# Side-chain changes in a minibinder against NusB

The target was the transcription antitermination protein NusB.

Target sequence: MKSARRRSRELATQGLYQWLLSGSPGGEIDAQLRGAQGFDKADHEHLDAILHGVIRDSEALSAAIAPCLDRPIEQLSPVERAVLLVAAFELKNHVDIPYRVVINEAVELAKTFGGADGYKYVNGVLDKLSAQLRVDETQAARKR

Starting binder sequence: MTEEEREEEEKRRLRAIIARILLRQGGNPEIARFFFSISPVEQLRRILENEAKFYGVDIREFEE

This is the structural model for those sequences.
């Protein structure tokens, strides 16, 4: 059974994809997501935090992601950009979520919504990003 | 046909074009159904325009 937080990440990805491609304000996207499939079973607090937090902090999040990429962030597919923004937000702001969980959830988003092989690229980028945003956690894990 | 029915038909048409672009470009065409079922027509038009710009394609080739 799909967890409420996984549903919230899926909806946040949907909303951020729309935001990236349409430029619609976050409040309009928030209102639209209330009618989206799966909304009633999502973790609404987590969804709100990701959606509005990413939109608020998009410049800083993109700056953190960019050194981990092999190309300019504008050349990533919109699905890849949305997924990476969700993951970067959680790595930076939700320290209660283990970094491996954040990466696994991002890979699942990429498998669900992206092209056939995009999840491999997402995994590689987040491996690098987590080493920078979760230094203590990732160093401890590598000694095991 | 009511205004609402005409708008729903236009939404379906725009989503189909987006899905065809994604399919040809190696993306997942199902996101047009997943992500845009509740998107208003003007939002879909902007999404379509920006998808086409991102992939460098002519929308007219996908209007079938």
């Amino acid at each position: 059974m799909k967890s409420a937080r996984r549903r919230s990440r899926e909806l946040a990805t949907q909303g951020l994809y729309q935001w990236l491609l349409s430029g619609s304000p976050g409040g309009e996207i928030d209102a639209q997501l209330r009618g989206a499939q799966g909304f009633d079973k999502a973790d609404h607090e987590h969804l709100d935090a990701i959606l509005h937090g990413v939109i608020r902090d998009s410049e800083a999040l993109s700056a953190a992601i960019a050194p981990c990429l092999d190309r300019p962030i504008e050349q990533l597919s919109p699905v890849e950009r949305a997924v990476l923004l969700v993951a970067a937000f959680e790595l930076k702001n939700h320290v209660d979520i283990p970094y491996r969980v954040v990466i696994n959830e991002a890979v699942e988003l990429a498998k669900t919504f992206g092209g056939a092989d995009g999840y491999k690229y997402v995994n590689g980028v987040l491996d690098k990003l987590s080493a920078q945003l979760r230094v203590d956690e990732t160093q401890a894990a590598r000694k095991r | 046909m009511t205004e609402e029915e005409r708008e729903e038909e236009e939404k379906r048409r725009l989503r189909a074009i987006i899905a065809r672009i994604l399919l040809r470009q190696g993306g997942n065409p199902e996101i047009a159904r997943f992500f845009f079922s509740i998107s208003p027509v003007e939002q879909l038009r902007r999404i379509l325009e920006n998808e086409a710009k991102f992939y460098g394609v002519d929308i007219r080739e996908f209007e079938e």

Every structure described here, and every gain, loss or lack of effect, was computed rather than measured.

1. The starting design, which served as the first baseline, received I31R and I38Y. Predicted binding was greatly reduced. The binder's Ile31, in helix 2, had rested against target Tyr17 and Phe113, while its loop residue Ile38 had touched target Gln32 and Ala36. The variant could not be placed reliably on NusB. A charge beside the aromatic rings or extra bulk in the loop could have been responsible.

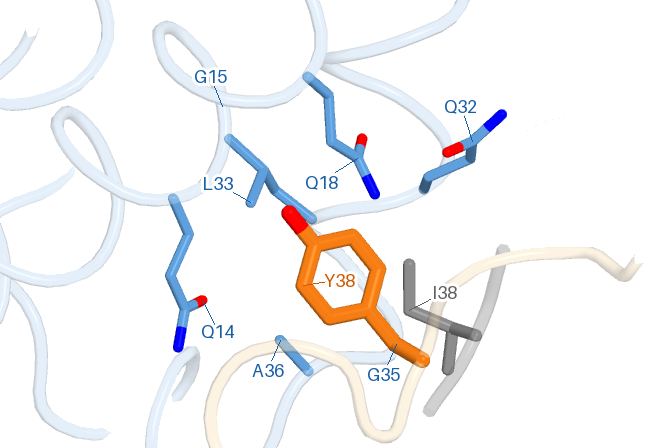
I38Y is shown near target Gln18, Gln32 and Ala36, with the old side chain in gray, the new one in orange and target residues in blue. Each close-up shows one of several predicted models, with close polar atoms joined by dashes; some don't hold up in repeat predictions, and the text doesn't count them.

2. I31K, made alone on the starting design, sharply reduced predicted binding. With lysine replacing the isoleucine that had met target Tyr17 and Phe113, no dependable complex emerged. Burying a charged group costs it favorable interactions with water, so this aromatic patch probably needed a nonpolar partner.

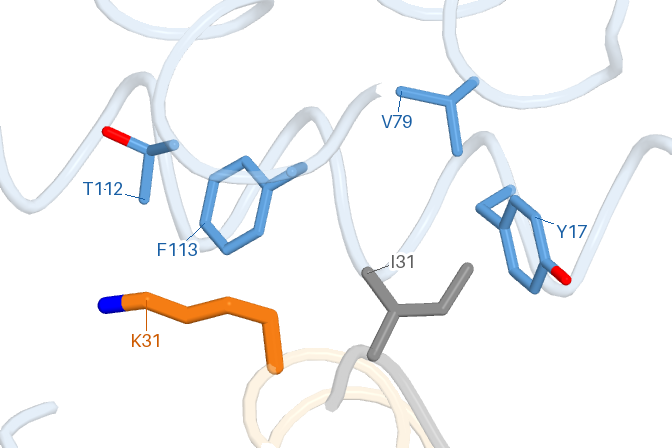
I31K is shown with target Tyr17, Val79, Thr112 and Phe113.

3. This round combined I38S with I47W, and predicted binding was greatly reduced. Binder Ile38 had lain against target Gln32 and Ala36, and binder Ile47, in helix 3, against target Leu21 and Ser22. The new arrangement was too uncertain to interpret. Tryptophan may have been too large for its site, but its effect could not be separated from that of the serine.

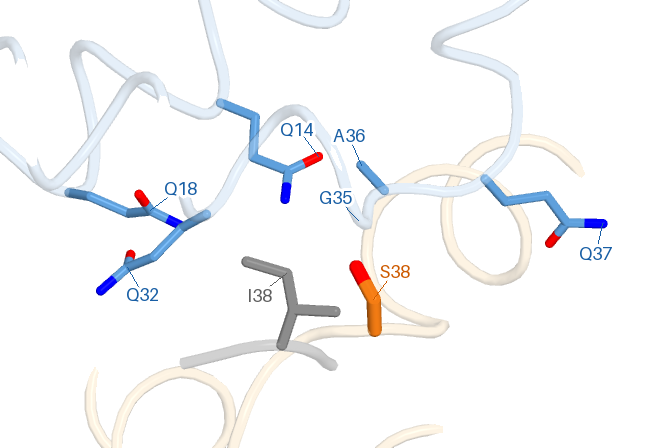
I38S appears beside target Gln32, Gly35 and Ala36.

4. With Q43M, predicted binding was essentially unchanged. Binder Gln43, in helix 3, had hydrogen-bonded to target Ser24 and Gln32, whereas methionine lay against target Gln18 and Gln32. Binder Pro40 also gained contact with target Gln32, and binder Phe36 lost contact with target Gln18. The new packing apparently made up for what was lost, and the starting design remained the baseline.

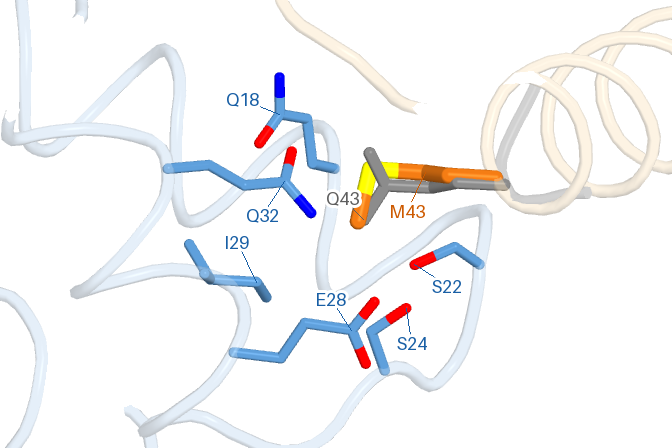
Q43M is shown among target Gln18, Ser24 and Gln32.

5. F34R and F35L were introduced together and greatly improved predicted binding. In helix 2, binder Phe34 had touched only target Phe113. Arginine kept that contact, formed a salt bridge with target Glu10, and met target Gln14 through packing and a backbone hydrogen bond, although it approached the target's like-charged Lys2. In the adjoining loop, binder Phe35 had contacted target Thr13, Gln14, Tyr17 and Phe113, with backbone hydrogen bonds to Gln14 and Gln18. Leucine simply rested on target Tyr17 and Gln18.

Elsewhere, binder Asn28 gained a hydrogen bond to the target's Gly114 backbone, binder Glu30 and Ile31 reached target Phe113 and Gln14 respectively, and binder Phe36 left target Tyr17. Both the salt bridge and a better fit around the smaller leucine were plausible contributors, but neither change was tested alone. The pair was carried into the new baseline.

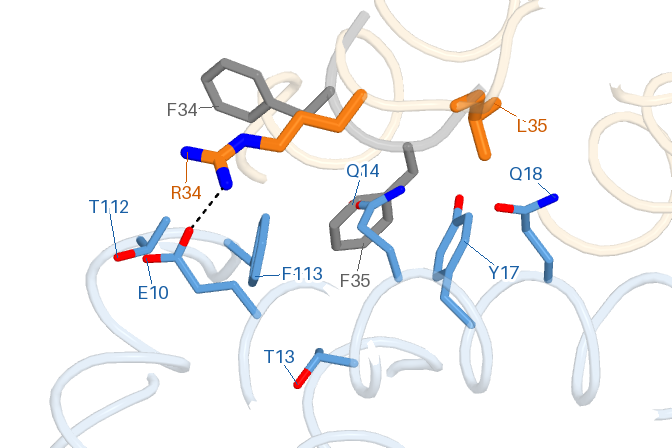
F34R and F35L are shown with target Glu10, Gln14, Tyr17, Gln18 and Phe113.

6. On this baseline, Q43L reduced predicted binding. Binder Gln43 had been hydrogen-bonding to target Gln18, Ser24 and Gln32 and touching Ser22, whereas leucine met only Gln18. That target glutamine also lost its contacts with binder Leu35 and Phe36 and its hydrogen bond to binder Ser39. Branched leucine seemed less able to replace the polar network than flexible methionine, though the two were tried on different baselines.

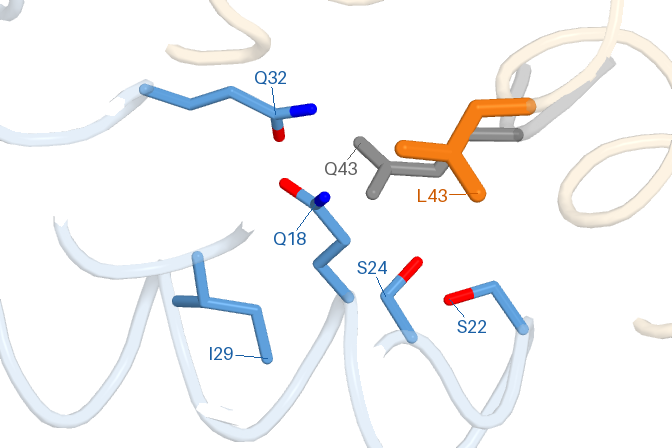
Q43L appears with target Gln18, Ser22, Ser24 and Gln32.

7. When G27Y was paired with S39L, predicted binding was greatly reduced. Binder Gly27, in a loop, had only grazed target Gly115, while tyrosine hydrogen-bonded to target Ser77 and Glu80 and touched Gly114. At binder position 39, a hydrogen bond to target Gln18 gave way to packing. Binder Asn28 now bonded to target Gly114 through its backbone instead of its side chain, and binder Ile31 lost target Val79. These disturbances may have outweighed the tyrosine's added bonds.

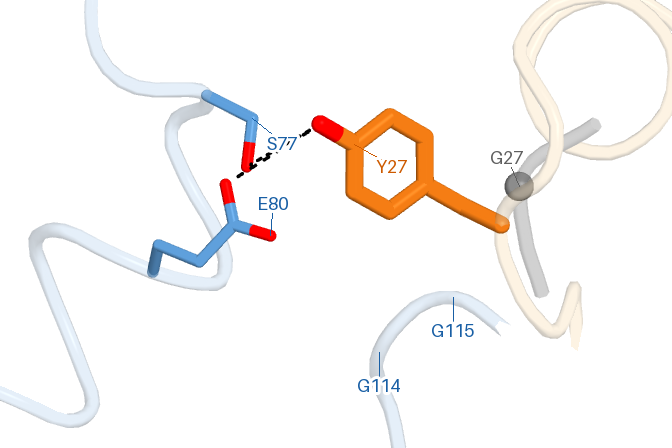
G27Y is shown near target Ser77, Glu80, Gly114 and Gly115.

8. The single change I38G improved predicted binding. Binder Ile38 had leaned on target Gln32, which glycine scarcely reached, and binder Ile47 gained contact with target Ser22. These small differences did not clearly explain the result. Glycine permits backbone angles unavailable to isoleucine and may have let the loop settle more comfortably. The baseline now carried F34R, F35L and I38G.

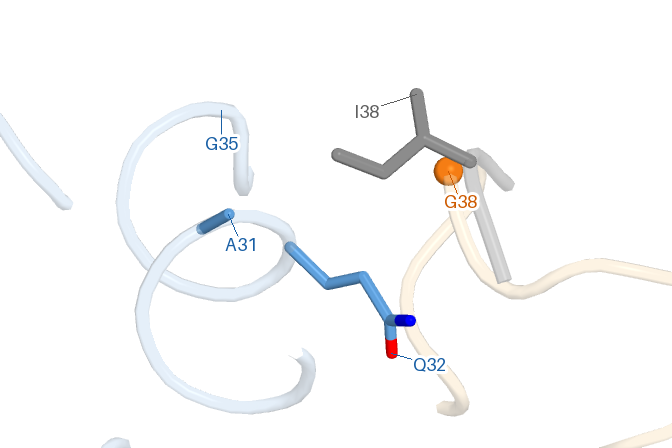
I38G is shown beside target Ala31, Gln32 and Gly35.

9. After L35N, predicted binding was severely reduced. Binder Leu35 had covered target Tyr17 and Gln18, and the asparagine variant had no trustworthy placement. Because the two side chains are similar in size, the result suggested that nonpolar character mattered next to the tyrosine ring.

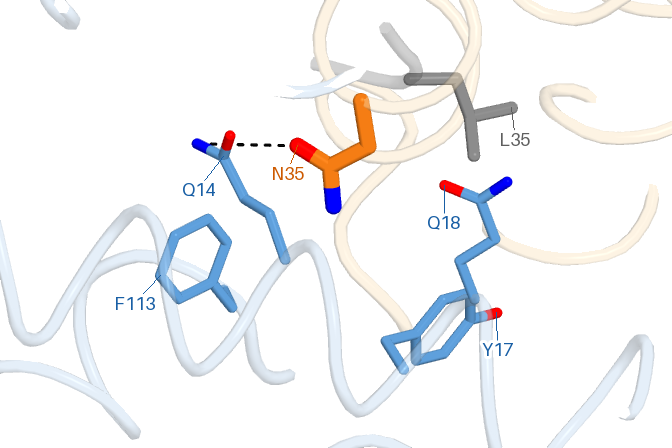
L35N appears with target Gln14, Tyr17, Gln18 and Phe113.

10. Combining F36A with Q43M reduced predicted binding. In the baseline, the binder's loop residue Phe36 lay among target Gln14, Gly15, Gln18, Gln32, Leu33 and Ala36, its backbone hydrogen-bonded to Gln18. Alanine made no lasting contact. Binder Met43 exchanged the glutamine's hydrogen bonds for packing against target Gln18, Glu28 and Ile29, while binder Ser39 and Ile47 lost target Gln18 and Ser22 respectively. Removal of the ring was the likelier cause, although Q43M had been neutral only on an earlier baseline.

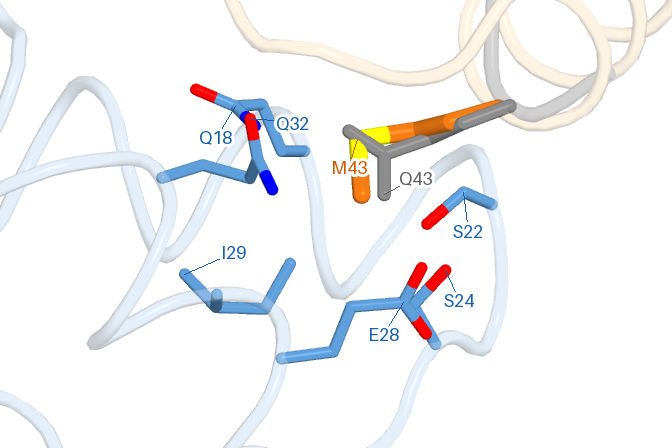
Q43M is shown with target Gln18, Glu28, Ile29 and Gln32.

11. N28I and F54N together left predicted binding greatly reduced. The binder's loop residue Asn28 had hydrogen-bonded to the backbone of target Thr112 and Gly114 while touching Phe113 and Gly114. Binder Phe54, in helix 3, had lain along target Gln75, Leu76, Ser77 and Pro78. No reliable complex was obtained, possibly because isoleucine could not make those bonds, because asparagine could not replace the ring, or both.

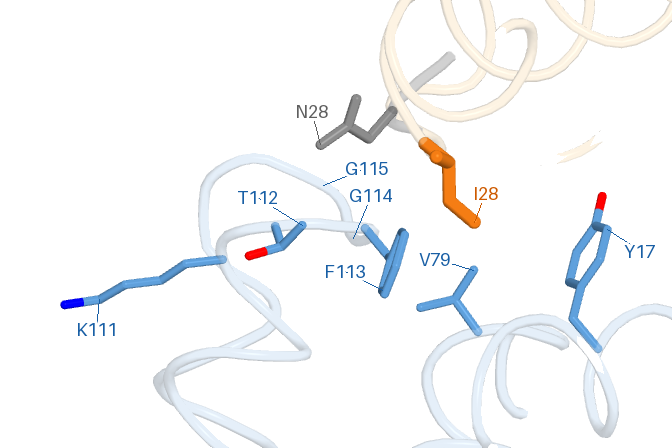
N28I is shown near target Thr112, Phe113 and Gly114, with the variant superimposed on the earlier design's pose.

12. N28Y was tested by itself, and predicted binding was again greatly reduced. The binder's position on NusB became uncertain. Tyrosine can form hydrogen bonds, but its hydroxyl sits at the far end of a bulky ring, so it probably could not meet the backbone of target Thr112 and Gly114 as the short asparagine had.

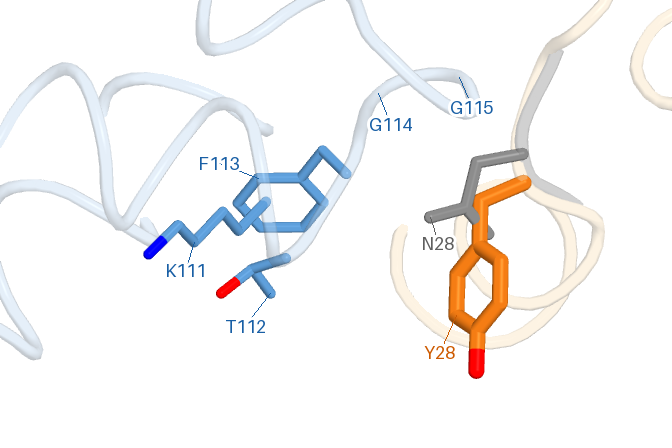
N28Y appears beside target Thr112, Phe113 and Gly114.

13. The changes R34E and F36L strongly reduced predicted binding. Binder Glu34 lacked the arginine's salt bridge to target Glu10 and only brushed target Gln14, Thr112 and Phe113. Binder Leu36 touched target Tyr17 in place of the phenylalanine's broad site. Binder Leu35 gained backbone hydrogen bonds to target Gln14 and Gln18, but binder Asn28, Glu30 and Ile31 all lost interactions. Repulsion from target Glu10 may have compounded the loss of the ring.

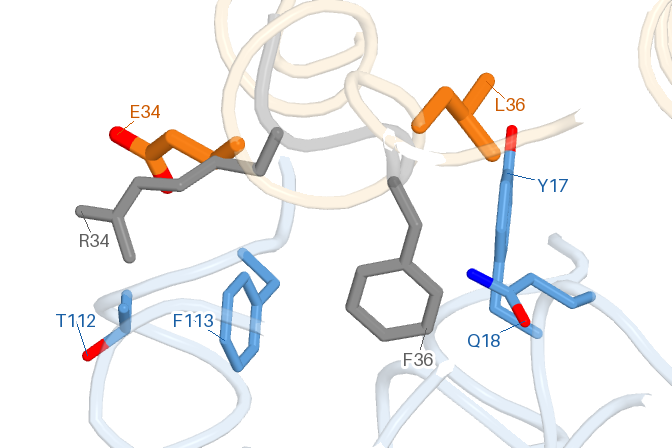
R34E and F36L are shown with target Tyr17, Gln18, Thr112 and Phe113, with the old binder overlaid on the new pose.

14. With G26H and S39Q, predicted binding was greatly reduced. The binder's loop residue Gly26 had hardly reached target Gly115 and Ala116. Histidine contacted target Val79, Gly114 and Gly115 and hydrogen-bonded to the backbone of Phe113 and Gly115. Binder Gln39 kept the serine's bonds to target Gln18 and Gln32. However, binder Ile31 lost target Val79, and binder Phe36 lost target Gln14 and Gly15. The contacts gave no clear explanation, though the larger side chains may have displaced useful packing.

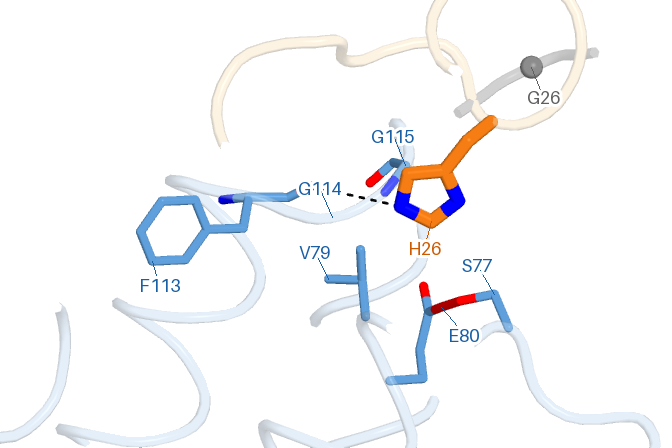
G26H is shown among target Val79, Phe113, Gly114 and Gly115.

15. This round joined N28L to R46L and greatly reduced predicted binding. Binder Arg46, in helix 3, had hydrogen-bonded to target Ser24 and the backbone of Ser22, while binder Asn28 had held the backbone of target Thr112 and Gly114. The variant found no convincing placement. Leucine side chains could supply neither set of bonds, a likely reason, but the share due to each change remained unknown.

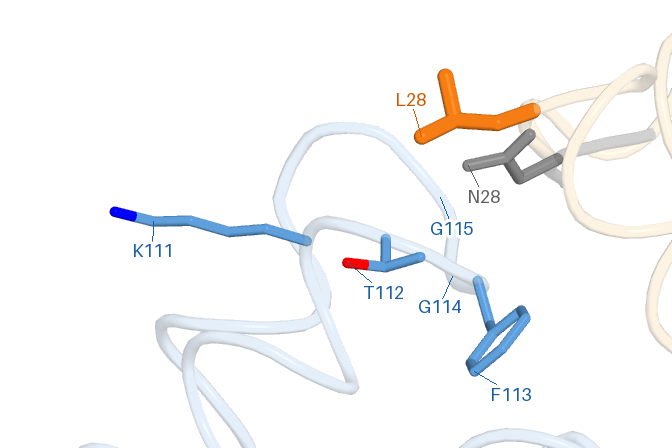
N28L appears near target Thr112, Phe113 and Gly114, with the variant superimposed on the earlier design's pose.

16. The adjacent changes G27Y and N28P sharply reduced predicted binding. Binder Tyr27 reached target Val79 and Gly114, but binder Pro28 merely skimmed Gly114 and made none of the asparagine's hydrogen bonds. Binder Ile31 exchanged target Gln14 and Tyr17 for Thr112, and binder Glu30 lost target Phe113. Replacing a flexible glycine and introducing a rigid proline may also have reshaped the loop.

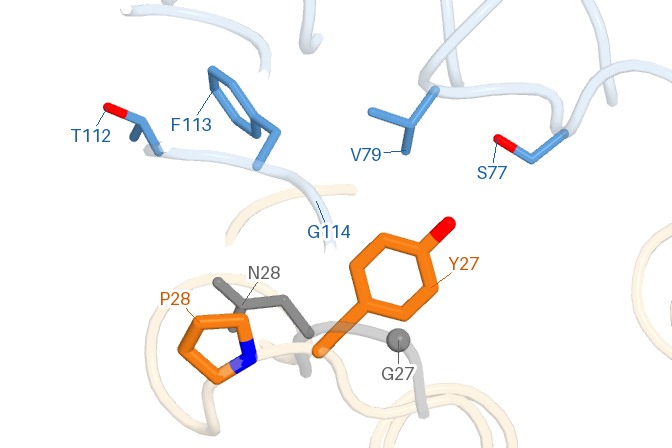
G27Y and N28P are shown with target Val79, Thr112 and Gly114, with the old binder overlaid on the new pose.

17. When I31V accompanied F36L, predicted binding was reduced. Binder Ile31 had contacted target Gln14, Tyr17, Val79 and Phe113, of which valine kept only Phe113. Binder Leu36 made only glancing contact with target Tyr17 and Gln18, and binder Asn28 lost its bonds to the target backbone. New backbone hydrogen bonds from binder Leu35 and Ser37 to target Gln18 apparently did not compensate for the smaller side chains.

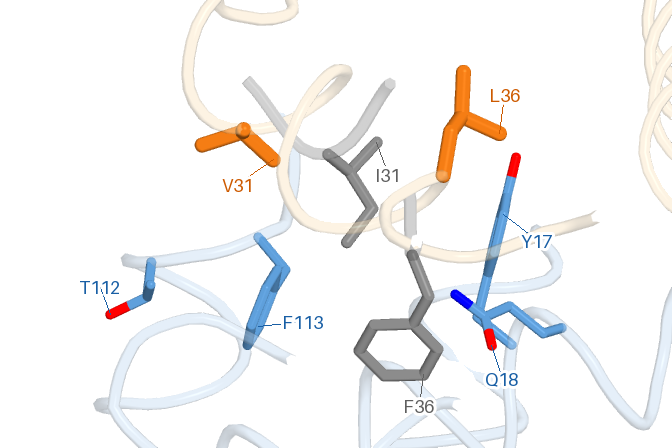
I31V and F36L appear with target Tyr17, Gln18 and Phe113, with the old binder overlaid on the new pose.

18. Pairing G27Y with F36L reduced predicted binding. Binder Tyr27 lay against target Val79, Phe113 and Gly114, while binder Leu36 scarcely met target Tyr17 and Gln18. Binder Ile31 and Leu35 gained contacts, but binder Asn28 again lost its hydrogen bonds. All variants containing F36L had lost the broad packing at that position, suggesting that leucine was a poor substitute, though it was never tested alone.

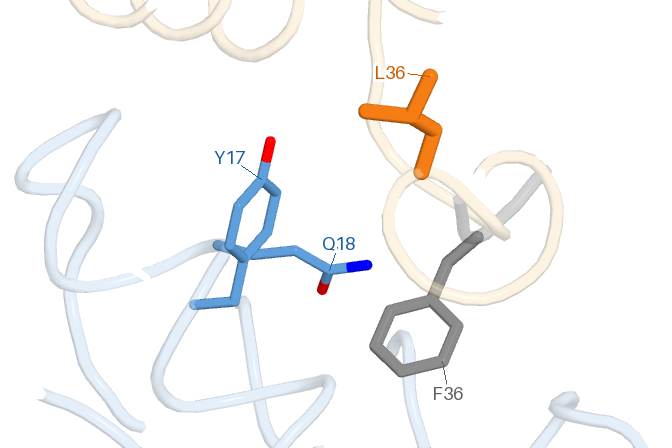
F36L is shown beside target Tyr17 and Gln18.

The best design overall was the baseline established in round 8, carrying F34R, F35L and I38G. Its predicted binding was greatly improved over the start, and its interface was modelled with confidence.

Final binder sequence: MTEEEREEEEKRRLRAIIARILLRQGGNPEIARRLFSGSPVEQLRRILENEAKFYGVDIREFEE

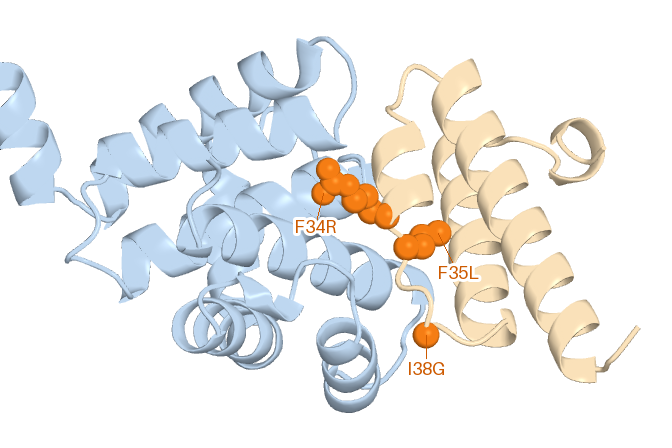
The whole final complex is shown with the target in pale blue, the binder in pale orange and the side chains that differ from the start as orange spheres.

Against NusB, the predictions favored a nonpolar center bordered by well-placed polar groups. Single changes gave the clearest support to Ile31 and Leu35 on the binder, which together covered target Tyr17 and Phe113, and to the compact amide of binder Asn28, which bonded to the backbone of target Thr112 and Gly114. They also favored glycine over isoleucine at binder position 38, and glutamine over leucine at 43, where methionine was tolerated in the starting design.

Paired changes pointed, less directly, to arginine at binder position 34 near target Glu10, phenylalanine at 36 spanning the surface from target Gln14 to Ala36, and a small hydrogen-bonding serine at 39. In the binder's helix 3, Arg46, Ile47, Asn50 and Glu51 engaged the region around target Leu21 and Ser22, and binder Phe54 covered target Gln75 to Pro78, although none of these was changed alone.

The predictions disfavored a positive charge at binder position 31, a polar asparagine at 35 and every replacement tried at 28. Variants that shrank binder Phe36 or put large rings in place of binder Gly26 or Gly27 also fared worse, even when they added contacts of their own.